Designing a minibinder against a WXG100 family protein

The problem at this site is to cover a long, mostly helical surface where aliphatic and aromatic side chains are mixed with charged ones. Burying nonpolar atoms generally helps, but the shapes must match, and polar groups taken out of water need new partners. The target is a WXG100 family type VII secretion target from the Terrabacteria group, possibly just one domain of it.

Target sequence: MVRIKVTPEQVRQVSGEFKRASGDSQQLVARLQQAVNNLQPDWEGMTQQKFYSDFQQWQTSMRNFVELLNSISQQLDAIAARFEAADKG

Starting binder, 70 residues: DDVELALRLIEKLIKSNNMFAEFVEFGRRYGGKSGKEILEVIKELEEISKKTAKVLEELDEALKESEKEQ

Modelled complex:
């Protein structure tokens, strides 16, 4: 069956998926930080400096990813509210 | 409009996927004793990013179809 119409409840269900994914991702980021803190650095100095420099940039991207997922959830809730308002008119 | 907003969000998710893939290769190379856990966490995040991008892409297509039919 082909579905060609979106309902407010479908949009809110997807919004919930993104909110949960944001929370799960935040927990994973914390685990990643701990795993990196537990590294036993026996690398050459240049390689170690490169790794931690890249990791700092990666942490910023990870925080942006967590925020993006939450932002998508909030925006989907707004879309669902607009669909509901249109039905009342 | 809602379609253009969804496209912007999809583009941001796709860009994040590229960062995850690059970091997976970096973690594999340098992980050491903690490398397995680092790699596992990165892969879980990549999976979340891929799943959310697919879900949003499907929703965007449905939204485009709904707007055409009005």
């Amino acid at each position: 069956m082909v579905r060609i119409k979106v309902t407010p409840e479908q949009v809110r269900q997807v919004s919930g998926e993104f909110k949960r994914a944001s929370g799960d991702s935040q927990q994973l980021v914390a685990r990643l930080q701990q795993a990196v803190n537990n590294l036993q650095p026996d690398w050459e100095g240049m390689t170690q400096q490169k790794f931690y420099s890249d990791f700092q940039q990666w942490q910023t991207s990870m925080r942006n990813f967590v925020e993006l997922l939450n932002s998508i959830s909030q925006q989907l809730d707004a879309i669902a509210a607009r669909f509901e308002a249109a039905d009342k008119g | 409009d809602d379609v253009e907003l969804a496209l912007r969000l999809i583009e941001k998710l796709i860009k994040s996927n590229n960062m995850f893939a690059e970091f997976v290769e970096f973690g594999r190379r340098y992980g050491g004793k903690s490398g397995k856990e680092i790699l596992e966490v990165i892969k879980e995040l990549e999976e979340i990013s891929k799943k959310t991008a697919k879900v949003l892409e499907e929703l965007d297509e449905a939204l485009k179809e709904s707007e055409k039919e009005q």

The binder begins with two helices along the target. Helix 1 makes contacts from its Asp2 to its Tyr30, and helix 2 from its Ser34 to its Ser66. Every structure and binding outcome here is computed, not measured. Each candidate is built on the best design so far and compared with it, and only substitutions that improve the prediction carry forward.

1. If Glu44Asp is introduced into the binder, binding is predicted to stay about the same. On helix 2, Glu44 rests against target Leu28 and forms a salt bridge with target Arg31. Aspartate, one methylene shorter, keeps the first contact but loses the bridge, while binder Ile48 picks up target Asp24. The ion pair seems dispensable, and the starting design is retained.

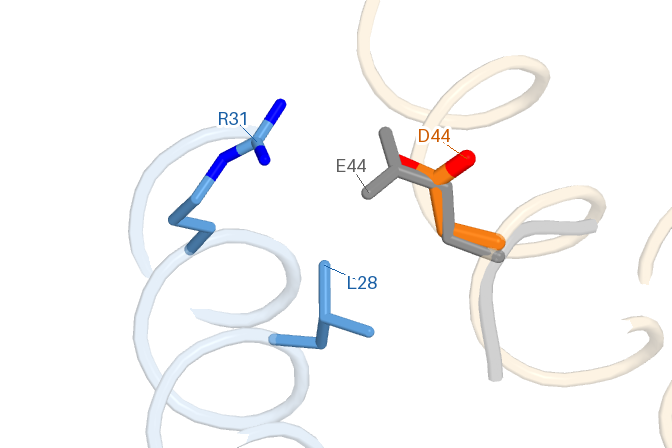
Glu44Asp beside target Leu28 and Arg31, with the old side chain gray, the new one orange and target residues blue. Throughout, dashed lines are the polar contacts of just the one model drawn; the text goes by what most predictions agree on, which may be fewer bonds.

2. Gly27Ile + Thr52Met makes predicted binding stronger. On helix 1, Gly27 has no lasting target contact, whereas isoleucine reaches target Phe51. On helix 2, methionine keeps threonine's contacts with target Phe18 and Leu69 and adds Glu17 and Ala21. Both substitutions plausibly bury more nonpolar surface, though their contributions cannot be separated. This candidate becomes the best design so far, and both carry forward.

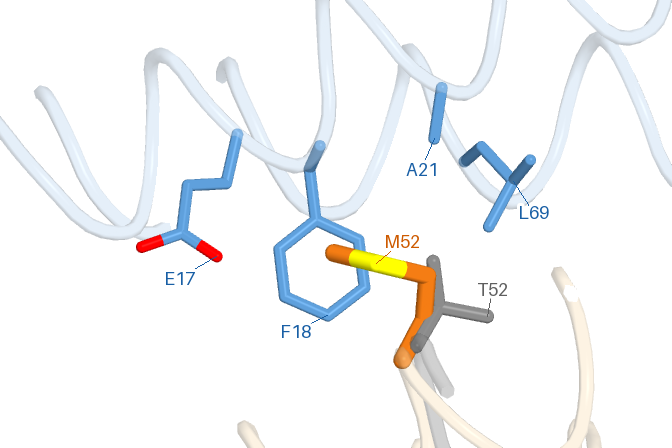
Thr52Met with target Glu17, Phe18, Ala21 and Leu69.

3. Ile42Phe + Val55Arg on the binder: predicted binding down against the best design so far. Both lie on helix 2. Position 42 exchanges target Leu32 for Trp58 and Met62, and position 55 trades packing against target Val14 for a salt bridge to Glu17. Binder Met19 and Glu22 lose target Trp58. The new ring may crowd helix 1, or the ion pair may not repay the lost packing.

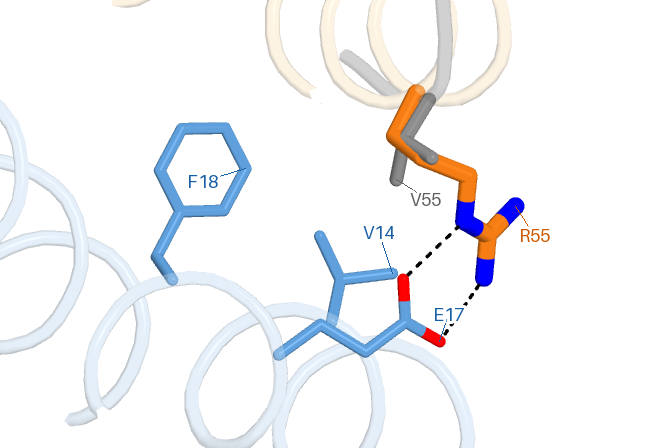
Val55Arg with target Val14, Glu17 and Phe18.

4. If Phe20Asn is introduced, binding is expected to weaken. Phe20 on helix 1 lies against target Met62 and Phe65, while asparagine only grazes target Trp58. Binder Leu13 also moves from target Phe18 and Ile72 to Phe65. A small polar amide probably cannot replace a broad ring on this nonpolar patch.

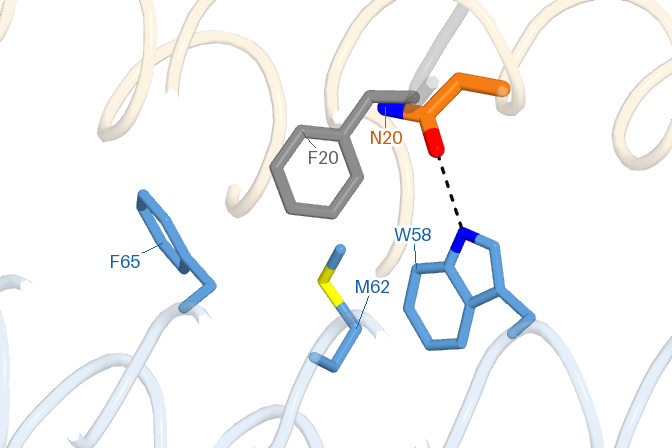
Phe20Asn with target Trp58, Met62 and Phe65.

5. Met19Gly + Ile38Val makes modelled binding much weaker. Glycine gives up the contacts of binder Met19 with target Trp58 and Ser61, and its flexibility may loosen helix 1. On helix 2, valine meets the same target residues as isoleucine: Leu32, Ala35, Val36 and Leu39. The visible loss is at position 19, but neither substitution is tested alone.

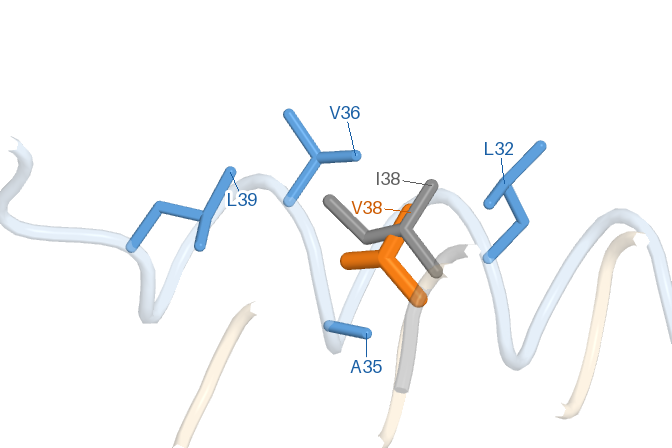
Ile38Val with target Leu32, Ala35, Val36 and Leu39.

6. Lys50Glu on the binder: computed binding sharply down against the best design so far. Neither side chain at this helix 2 position holds a contact with the target, although binder Leu56 loses target Ile72. The contacts do not explain so large a drop. Reversing the charge might disturb the binder's own electrostatics.

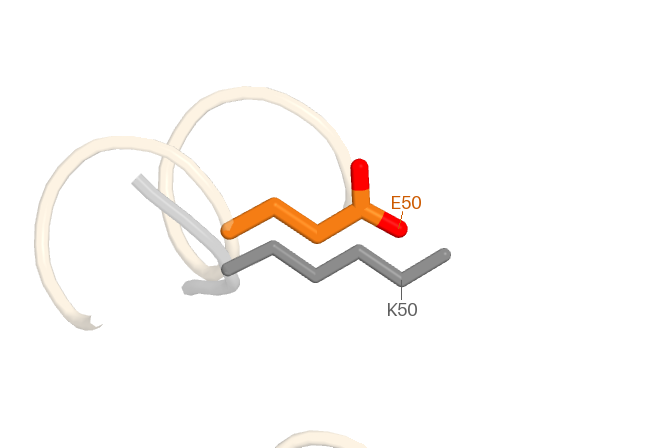
Lys50Glu, with no target residue near enough to draw.

7. With Asp2Met + Leu56Phe introduced, binding is predicted to weaken greatly. At the start of helix 1, methionine keeps target Ile79 and adds Gln75, but forfeits aspartate's salt bridge to Arg82. On helix 2, phenylalanine keeps target Phe18 and loses Ile72. Binder Leu13 also leaves its previous partners. The missing charge, the bulkier ring or both could be responsible.

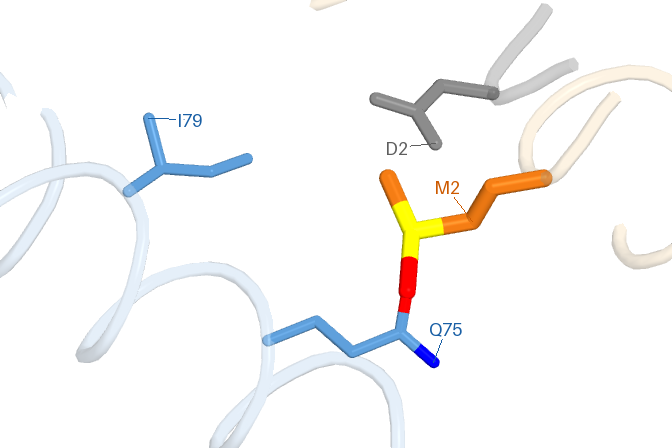
Asp2Met with target Gln75 and Ile79, the old binder overlaid on the new pose.

8. Ile27Asp + Glu44Arg makes predicted binding weaker. Aspartate loses the contact that binder Ile27 makes with target Phe51, and neighbouring binder Phe26 lets go of that ring too. Arginine at 44 still touches target Leu28 but brings a positive charge close to target Arg31. Lost packing and repulsion are both plausible costs.

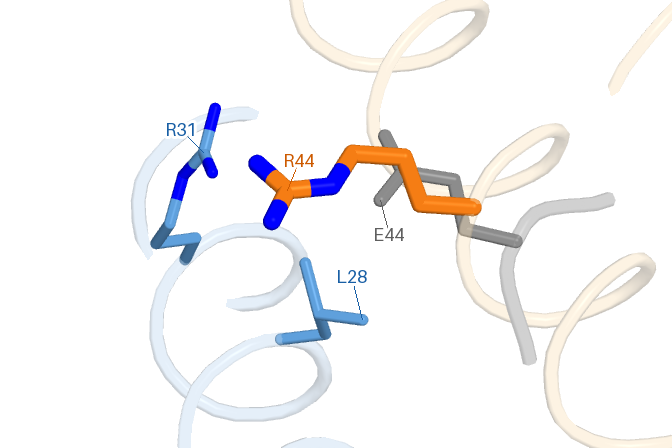
Glu44Arg with target Leu28 and Arg31.

9. Tyr30Gln on the binder: modelled binding far below the best design so far. This helix 1 tyrosine touches the target in the starting design, but has no persistent contact in the best design so far, and glutamine makes none either. Further along, binder Ser16 and Phe20 lose target Phe65. Direct contacts offer no explanation, though the ring may help position the helix.

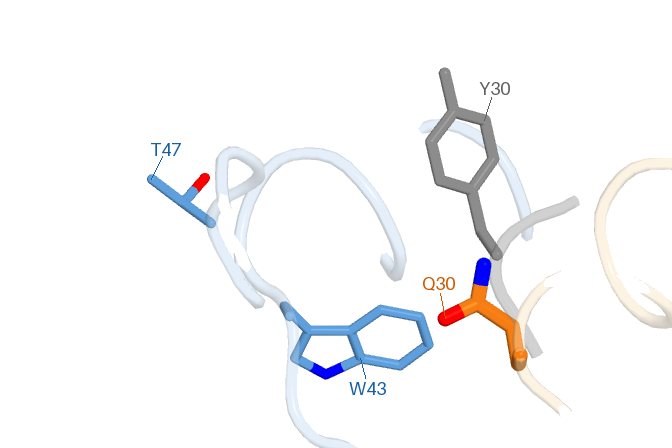
Tyr30Gln with target Trp43 and Thr47.

10. If Phe26Leu is introduced, binding is expected to weaken greatly. Phe26 on helix 1 sits against target Phe51 and Asp54, whereas leucine merely brushes Thr47. Binder Met19 also loses target Trp58. Since leucine is nonpolar too, the reach and flat face of the ring appear to matter.

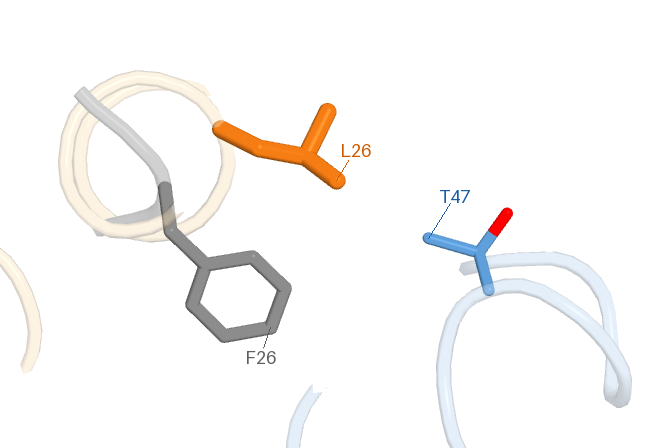
Phe26Leu with target Thr47, the old binder overlaid on the new pose.

11. Leu13Thr makes computed binding weaker. Leu13 on helix 1 nestles among target Phe18, Leu68 and Ile72. Threonine instead meets target Met62 and Phe65 in a shifted pose, and binder Asp2 loses target Ile79 and Arg82. The longer, fully nonpolar leucine probably helps hold the helices in register.

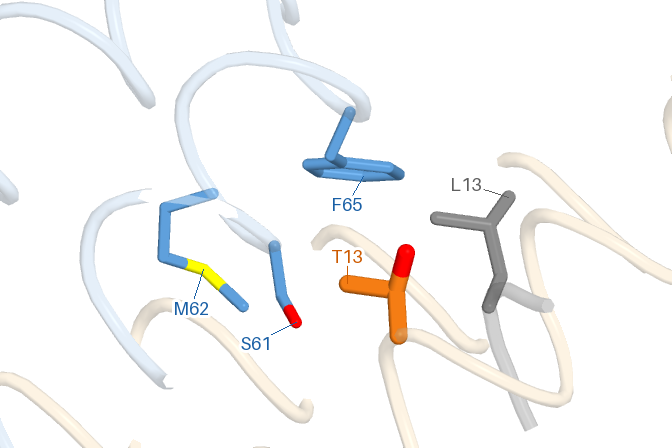
Leu13Thr with target Ser61, Met62 and Phe65, the old binder overlaid on the new pose.

12. Ser16Asp on the binder: predicted binding down against the best design so far. Ser16 on helix 1 fits against target Phe65, while aspartate hydrogen-bonds to target Ser61. The binder shifts, and its Asp2 again loses the salt bridge. A carboxylate likely suits the aromatic surface poorly, at a cost the new hydrogen bond does not cover.

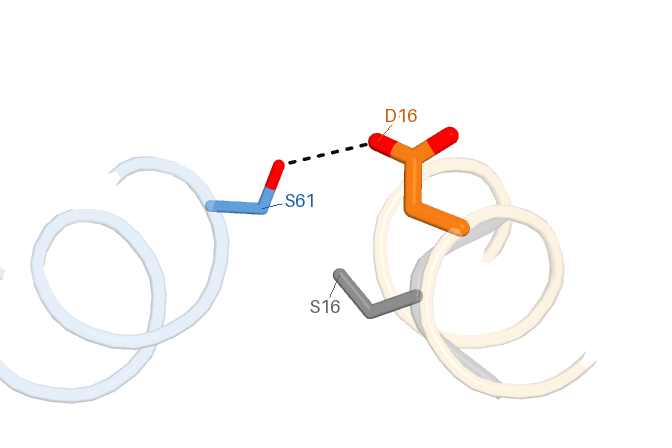
Ser16Asp with target Ser61, the old binder overlaid on the new pose.

13. If Phe26Lys is introduced, binding is predicted to weaken. The ring's contacts with target Phe51 and Asp54 disappear. Lysine could in principle pair with that aspartate, but it finds no stable partner. The pose moves, and binder Asp2 and Leu5 lose their contacts. As with leucine, losing the ring seems to be the problem.

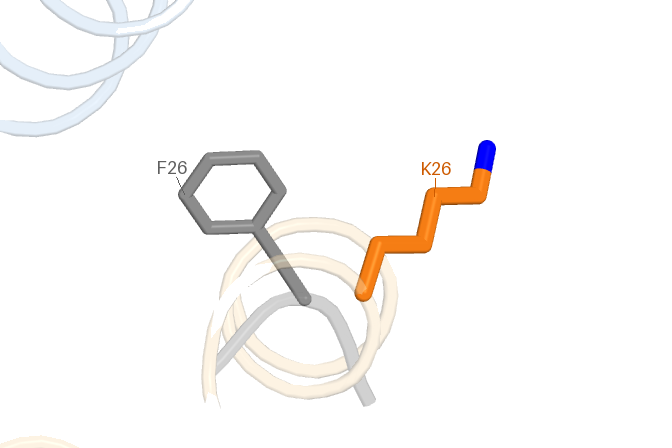
Phe26Lys, the old binder overlaid on the new pose, with no target residue near enough to draw.

14. Ile42Leu makes modelled binding much weaker. Both isomers touch target Leu32 from helix 2, so the local contact does not account for the result. The pose shifts, however, taking binder Asp2 off target Ile79 and Arg82. Side-chain shape here may govern how the binder's two helices fit together.

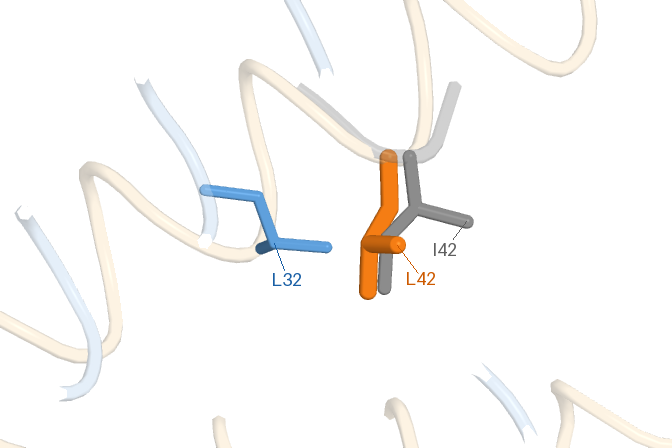
Ile42Leu with target Leu32.

15. Phe20Glu on the binder: computed binding down against the best design so far. Glutamate abandons target Met62 and Phe65 without settling on another partner, and binder Leu13 loses target Ile72. Together with the asparagine candidate, this suggests that the patch prefers a large nonpolar group to a polar one, charged or neutral.

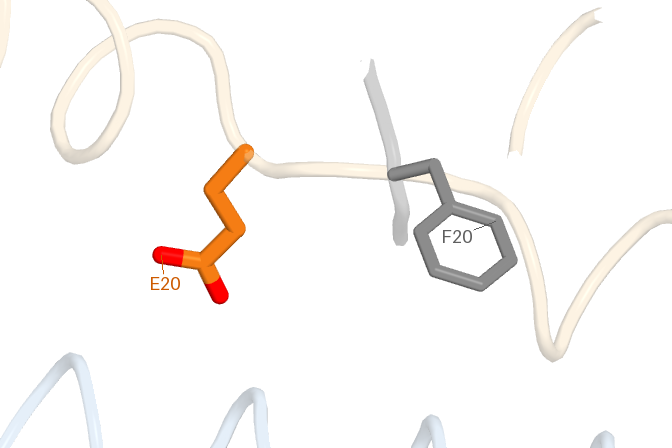
Phe20Glu, the old binder overlaid on the new pose, with no target residue near enough to draw.

16. If Ala6Val is introduced, binding is predicted to improve. Alanine on helix 1 has no consistent target contact, while valine just reaches target Ile79. Binder Leu5 loses target Gln75. A little more nonpolar bulk may help seat this end of the helix, though so light a touch explains the gain only partly. This candidate becomes the best design so far.

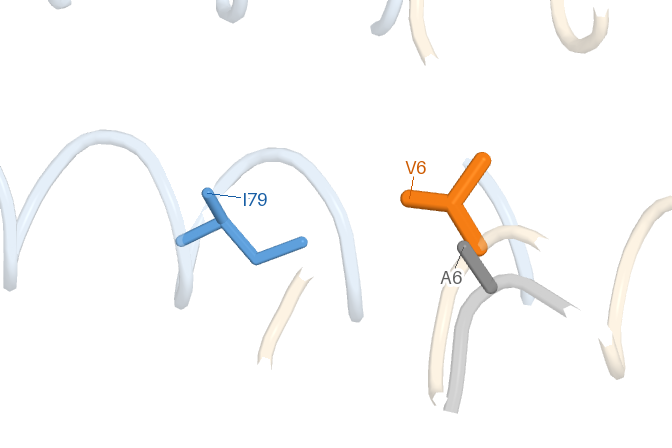
Ala6Val with target Ile79.

17. Phe26Leu + Ile42Met makes predicted binding weaker. Binder Phe26 now contacts target Met46, Phe51, Asp54 and Trp58, and leucine keeps only Met46 and Phe51. Methionine at 42 lies against target Leu32 and Trp58, where isoleucine only skims Leu32, but binder Met19 loses target Trp58 and Met62. The result agrees with earlier candidates at both positions without singling out either substitution, and neither is kept.

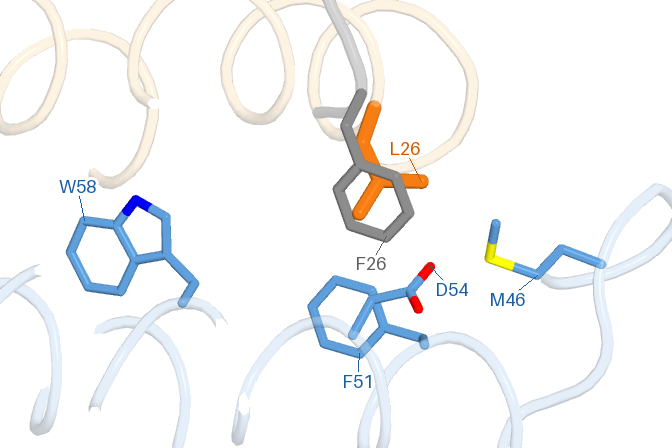
Phe26Leu with target Met46, Phe51, Asp54 and Trp58.

The best design overall is candidate 16, carrying Ala6Val + Gly27Ile + Thr52Met. Its predicted binding is far better than that of the starting design, and its interface is modelled with confidence.

Final binder: DDVELVLRLIEKLIKSNNMFAEFVEFIRRYGGKSGKEILEVIKELEEISKKMAKVLEELDEALKESEKEQ

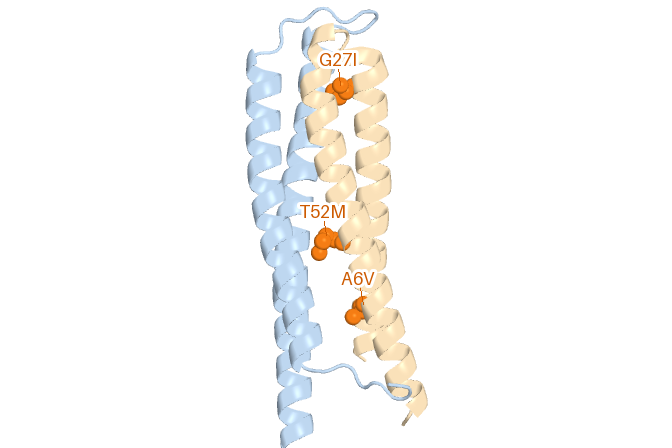
The final complex, with the target pale blue, the binder pale orange and side chains that differ from the start as orange spheres.

For this target, the predictions favor a long nonpolar face spread over both binder helices. On helix 1, they favor aromatic rings at 20, against target Met62 and Phe65, and at 26, against target Phe51 and Trp58. Leucine suits position 13, and a small neutral residue suits 16. Valine at 6 helps, as does the pairing of isoleucine at 27 with methionine at 52, although Ile27 holds no lasting target contact in the final model. Binder Phe23, Ile38, Val41, Leu45, Val55 and Leu56 extend the nonpolar face, but none is tested alone. Binder Asp2, Glu44 and Glu69 pair with target Arg82, Arg31 and Arg3 respectively, though the Glu44 bridge appears optional.

The predictions disfavor polar replacements at binder positions 13, 20 and 26, a carboxylate at 16, and leucine in place of the ring at 26. They also favor keeping binder Tyr30, Ile42 and Lys50, where single substitutions bring large computed losses despite little or no direct contact with the target.